Student: The target is the flagellar protein FliT, from the Cyanobacteriota/Melainabacteria group: MNEEIKNTYEKILELNFQINSLLNDFPPKENFDNFNENLQEFLDQKDIFIQKLISLKDSNEKEFKKIDLKEISEQVNNIEQENLKLIQEKKVYLSEELNKSNTAAKALSAYKFNKQNEPRIFDETD

The starting minibinder is: MSRRRRIRKALEAFDKAKERAARAREFAKEIGSPEAYFFAVILLLLYADASSYILRYINDDDDDDDDDDDYVEELLKFLIIVFRAAR

Predicted starting complex, target first:
């Protein structure tokens, strides 16, 4: 049990380093699909281990509190904070590039056409 | 109790972000335009933000609810900006 929890954190830490490496190589000069595929795959794997941690915590709350996870969770959080900083920078960069491009309106129109096949409401804010 | 409701909202946003990123990536492959790929990257980055927020919940059991509200609101604000810019 303790080893399973620690191994799950170590997998998340490894994926955080892989995501960090990918974010530092952004923007790719070419082949944005390859970048997107790798990022999506790392995030999907990370989601699996996060769901496993949630399940382990829900099932073993007292044991979770007993285990000394401070060091590994701090390592995970440190990389998380670095990745969040990079993500914010990349979101700003991409938003600015989309605002500059006249072809962004054409791509968005095609995207909205596909979205019409499913009820989605982004305007239900507030 | 209020923290539990915020975490549930974050889990729902996390699931939506994952689904939308996957759909946008498939759409970008179909269209092939750089702008469609940029849009897919933005949604993947939102997926990454939601993932990070959920992990903070797992790691932190304290009754500190100030910053958690700010994260959820920032995710929602960025999502609105992205979809406005894409309009």
């Amino acid at each position: 049990m303790n080893e399973e929890i620690k191994n799950t954190y170590e997998k998340i830490l490894e994926l955080n380093f892989q995501i960090n490496s990918l974010l530092n190589d952004f923007p790719p000069k070419e082949n944005f699909d390859n970048f997107n595929e790798n990022l999506q795959e790392f995030l999907d794997q990370k989601d699996i281990f996060i769901q496993k941690l949630i399940s382990l915590k829900d099932s073993n709350e007292k044991e979770f509190k007993k285990i000394d996870l401070k060091e590994i969770s701090e390592q995970v959080n440190n990389i998380e904070q670095e990745n969040l900083k990079l993500i914010q920078e990349k979101k700003v960069y991409l938003s600015e590039e989309l605002n500059k491009s006249n072809t962004a309106a054409k791509a968005l129109s095609a995207y909205k056409f596909n979205k019409q096949n499913e009820p989605r409401i982004f305007d239900e804010t507030d | 109790m209020s923290r539990r409701r915020r975490i549930r909202k974050a889990l729902e946003a996390f699931d939506k972000a994952k689904e939308r990123a996957a759909r946008a990536r498939e759409f970008a492959k179909e269209i092939g335009s750089p702008e469609a790929y940029f849009f897919a990257v933005i949604l993947l980055l939102l997926y990454a933000d939601a993932s990070s927020y959920i992990l903070r919940y797992i790691n932190d059991d304290d009754d500190d609810d100030d910053d958690d509200d700010d994260y959820v609101e920032e995710l929602l604000k960025f999502l609105i900006i992205v979809f406005r810019a894409a309009r």

Tutor: Every structure and binding change here is a computational prediction, with nothing measured in the lab.

Student: What happens when the binder gets A36R and D49Q?

Tutor: The mutant underperforms the starting design, our reference, in silico. D49, on the binder's second helix, forms a salt bridge with target K91 that neutral glutamine cannot keep, while A36 only grazes the target. The mutant has no reliable pose, and either mutation could be responsible.

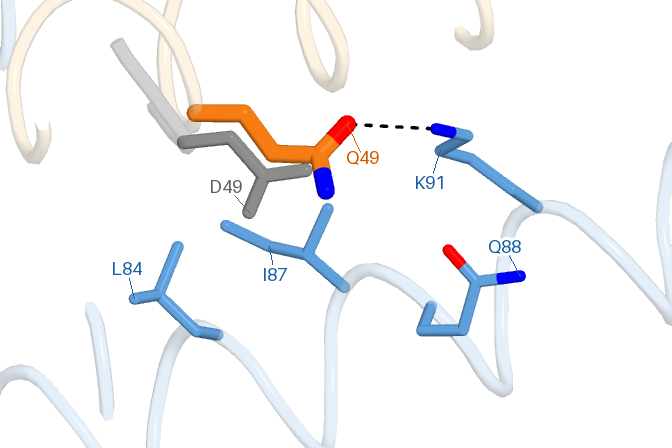
D49Q beside target Q88 and K91, with the old side chain gray, the new one orange and target residues blue. Only one of the repeated predictions is pictured each time, with dashes for its possible hydrogen bonds; the description keeps to bonds found in a majority of the models.

Student: What about F38R with V41H?

Tutor: The pair is predicted to be deleterious. Both sit on the second helix against a largely hydrophobic target patch that includes F32 and L94. No dependable pose emerges; placing two polar side chains there may be too costly.

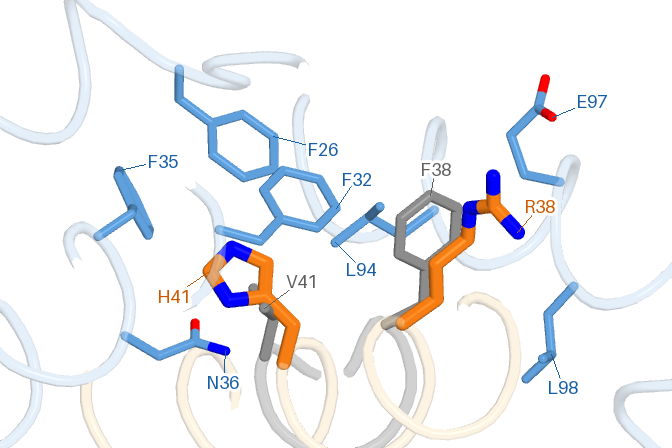
F38R and V41H near target F32, F35, L94 and E97.

Student: And L45V alone?

Tutor: A large predicted loss, with no trustworthy pose. Binder L45 lies against target I87, K90 and K91. Valine is shorter and less favorable in a helix, so it probably fills that spot poorly.

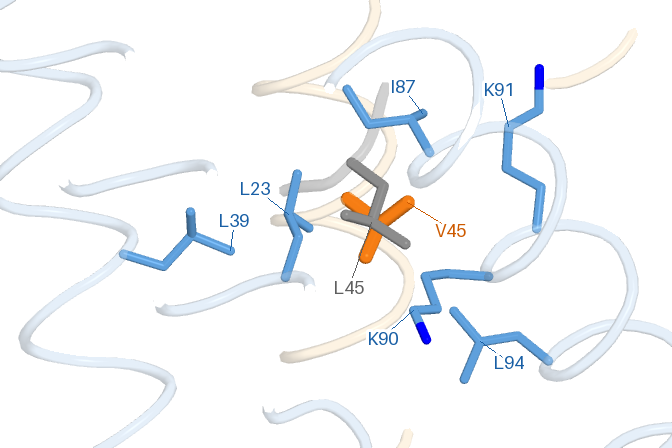
L45V near target I87, K90 and K91.

Student: How does E19A do?

Tutor: It is predicted to be neutral. Neither side chain at this first-helix position makes a lasting target contact, so the starting design remains the reference.

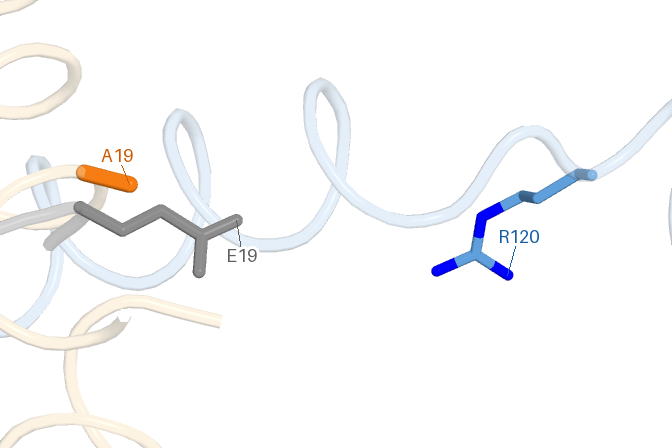
E19A with target R120.

Student: What does V41A do?

Tutor: It brings a large predicted gain and becomes the reference. Valine touches target F26, F32, F35 and L94, whereas alanine touches only F32. The shrinking contact doesn't itself explain the gain, but alanine may relieve crowding, and it favors helix formation.

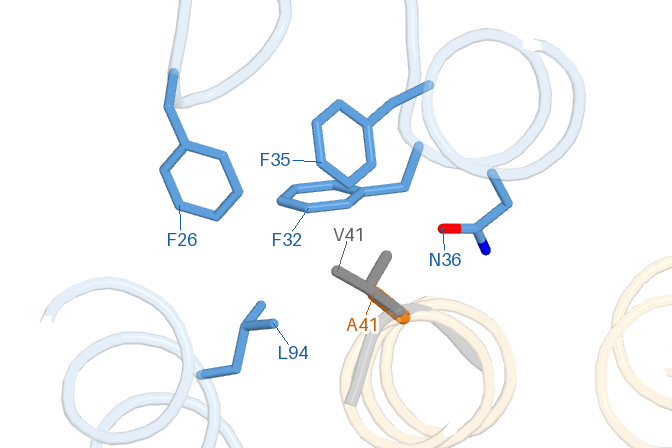
V41A among target F26, F32, F35 and L94.

Student: Suppose we add L46D, Y47L, D49L and L55R.

Tutor: That mutant badly underperforms in silico and cannot be placed reliably. In the reference, binder L46 and D49 engage target K91, Y47 hydrogen-bonds to target D44 and the L43 backbone, and L55 nestles against target I12, I50, V76 and E80. Leucine cannot make those polar bonds, and charges replace hydrophobic side chains, but the causes are inseparable.

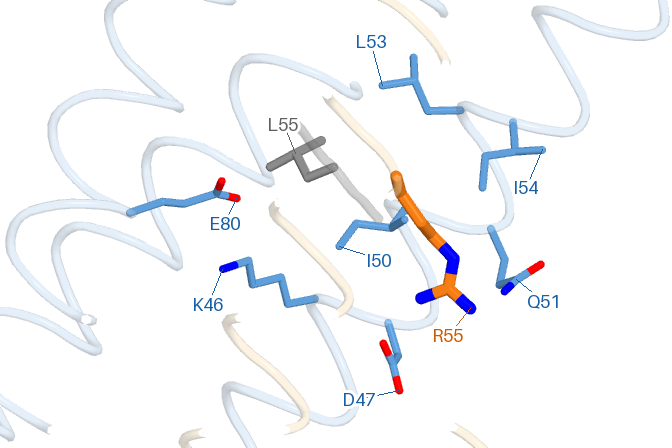
L55R near target I50, I54 and E80.

Student: And L11I, L45V, S51N and L55A?

Tutor: A predicted loss. Binder I11 meets target I54, and N51 hydrogen-bonds to target K46. However, V45 trades target I87 and K90 for L94, A55 keeps only target I50, and binder E35 loses its contacts. Shortening the two leucines plausibly outweighs the additions.

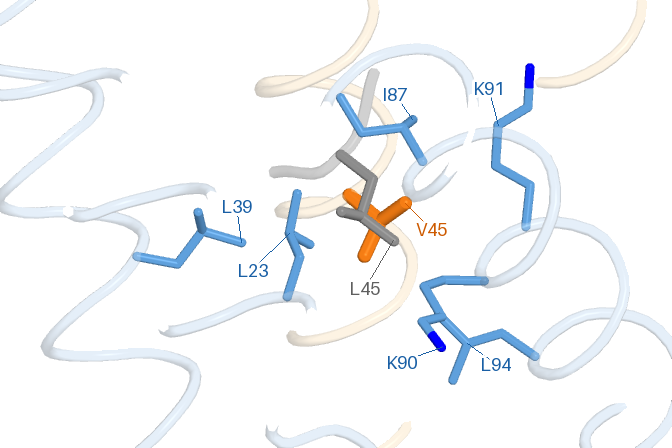
L45V near target I87, K90, K91 and L94.

Student: How about L45T?

Tutor: It is predicted to be strongly deleterious, leaving no convincing pose. Threonine is short and branched like valine, and polar too. Both results suggest that the surface around target I87 needs leucine's reach.

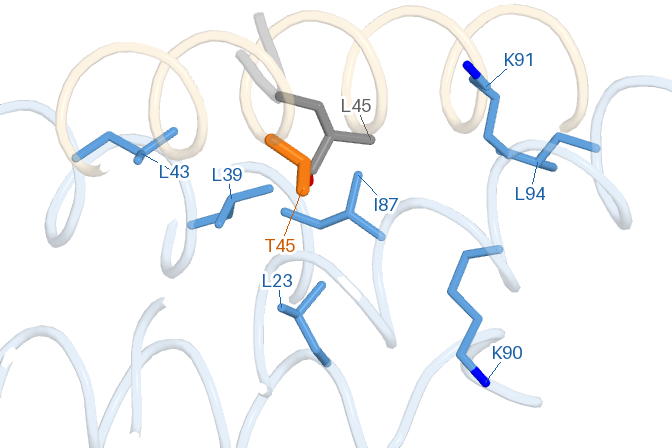
L45T near target I87, K90 and K91.

Student: What do F39L and L44I change?

Tutor: Together they are predicted to be neutral, and the reference stays. Binder L39 picks up target L108, while I44 keeps target N36 and L39 but loses Q40. These hydrophobic swaps seem tolerated, or their effects cancel.

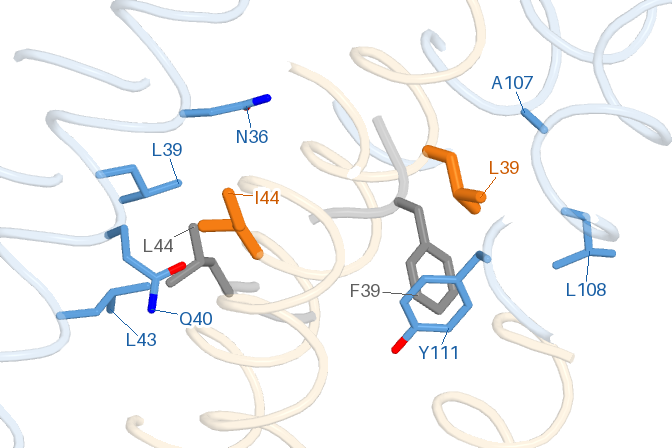
F39L and L44I with target N36, L39, Q40 and L108.

Student: What of R4E, E35L, L44Y and S51A?

Tutor: A large predicted loss, without a reliable pose. Binder R4 and S51 only skim the target. Leucine cannot keep E35's hydrogen bond to target S101, and tyrosine adds bulk and a hydroxyl beside target L39, but no single mutation can be blamed.

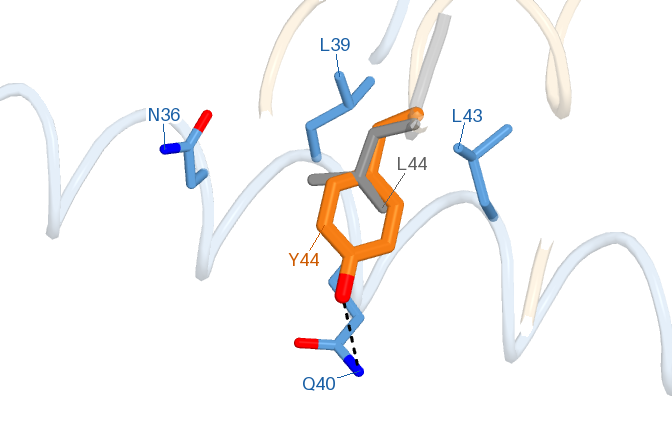
L44Y near target N36, L39 and Q40.

Student: And F39S?

Tutor: No appreciable change is predicted. Phenylalanine and serine both just brush target L98, so the binder appears not to need a ring here.

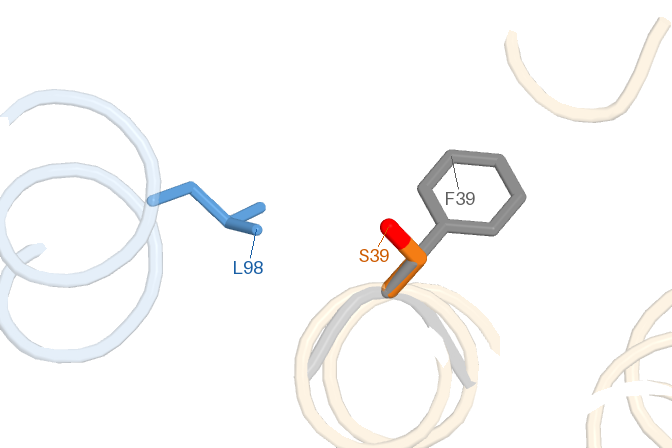
F39S beside target L98.

Student: How do F27L and F38K fare?

Tutor: This mutant outperforms the reference in silico and replaces it. Binder K38 preserves phenylalanine's packing against target F32, L94 and L98 and adds a salt bridge to E97. Lysine's hydrocarbon stem and charged tip seem suited to this hydrophobic patch with an acidic rim. The earlier F38R came with V41H, so it doesn't rule out a positive charge. L27 only grazes the target, though neither mutation is tested alone.

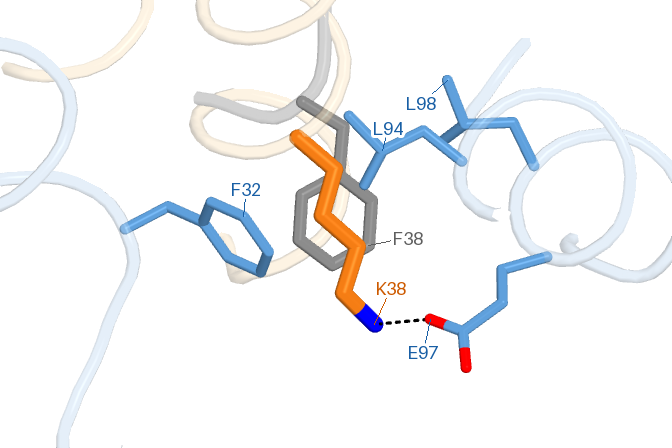
F38K with target F32, L94, E97 and L98.

Student: What about E35M, I42M, L44I and A48D?

Tutor: They are predicted to be strongly deleterious, and the pose becomes uncertain. Binder A48 faces target L43 and I87, so burying aspartate there is a likely cost. But E35M also removes the hydrogen-bonding group facing target S101, and I42M alters the side chain against target L94. L44I was tolerated earlier.

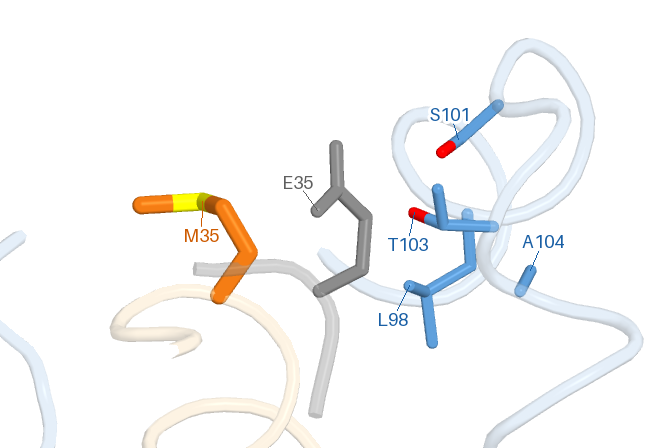
E35M near target L98 and S101, with the mutant laid onto the reference's pose.

Student: And L27I with L44F?

Tutor: Neutral in silico, so neither is kept. Binder I27 has no persistent contact, and F44 meets target N36, L39 and Q40 just as leucine does. Evidently a ring can fit there.

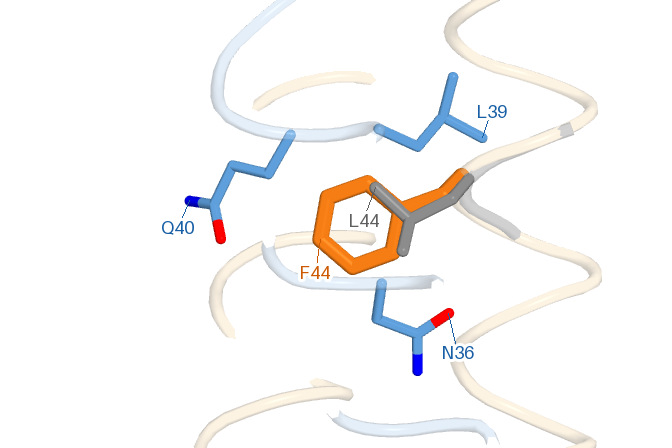
L44F against target N36, L39 and Q40.

Student: What if L44F comes with F78E?

Tutor: That brings neither a predicted gain nor a loss. Position 44 keeps its partners, and binder loop position 78 has no stable contact either way. Binder D61 loses its salt bridge with target K57 at no evident cost.

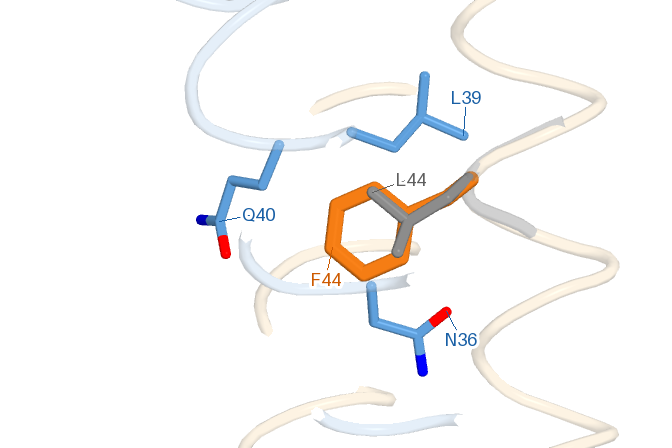
L44F beside target N36, L39 and Q40.

Student: How does R25Q compare?

Tutor: It is predicted to be neutral, leaving the reference unchanged. On the first helix, arginine's salt bridge to target E37 gives way to glutamine's hydrogen bonds with target D33, N36 and E37. Binder K29 now pairs with E37, perhaps compensating.

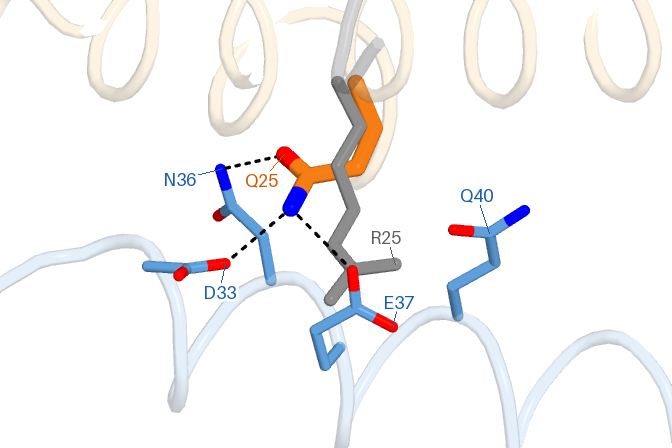
R25Q with target D33, N36, E37 and Q40.

Student: What about I7W, I58L, N59I and L79K?

Tutor: They are predicted to be beneficial and are carried forward. Binder W7 reaches target I54, and I59 exchanges asparagine's hydrogen bonds to target Y9 and N77 for packing against Y9, S73 and V76. L58 keeps isoleucine's contacts, and K79 makes no steady ones. Added hydrophobic contact may help, but the pose also shifts, so the credit can't be assigned.

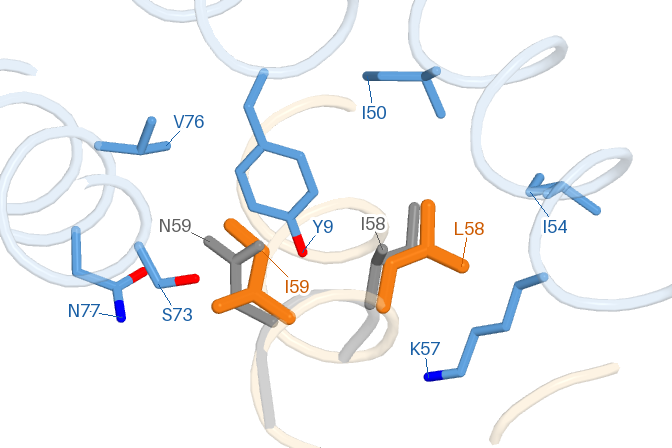
I58L and N59I near target Y9, I54, K57, S73 and V76.

Student: Which design is best overall?

Tutor: That mutant, with a confidently modelled interface and a large predicted gain over the start. It carries I7W, F27L, F38K, V41A, I58L, N59I and L79K: MSRRRRWRKALEAFDKAKERAARARELAKEIGSPEAYKFAAILLLLYADASSYILRYLIDDDDDDDDDDDYVEELLKFKIIVFRAAR

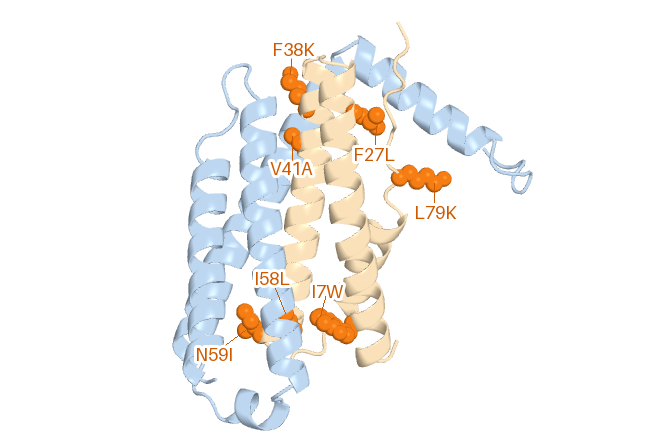
The final complex, with the target pale blue, the binder pale orange and side chains that differ from the start as orange spheres.

Student: So what does this target want from a binder?

Tutor: The predictions favor an interface carried by the binder's second helix. The clearest evidence, from single mutations, is for small alanine at 41, facing target F32 and F35, and leucine at 45, against target I87, K90 and K91.

Combined mutations more tentatively favor lysine at 38 near target E97, hydrophobic residues at 55, 58 and 59, and tryptophan at 7 against target I54. They also support keeping A48 against target L43 and I87, Y47's hydrogen bonds, and D49's salt bridge to target K91. Binder positions 19, 25, 39 and 44 tolerate some variation.

The predictions argue against valine at 41, short branched side chains at 45 and, less certainly, charges at hydrophobic contact positions such as 48 and 55.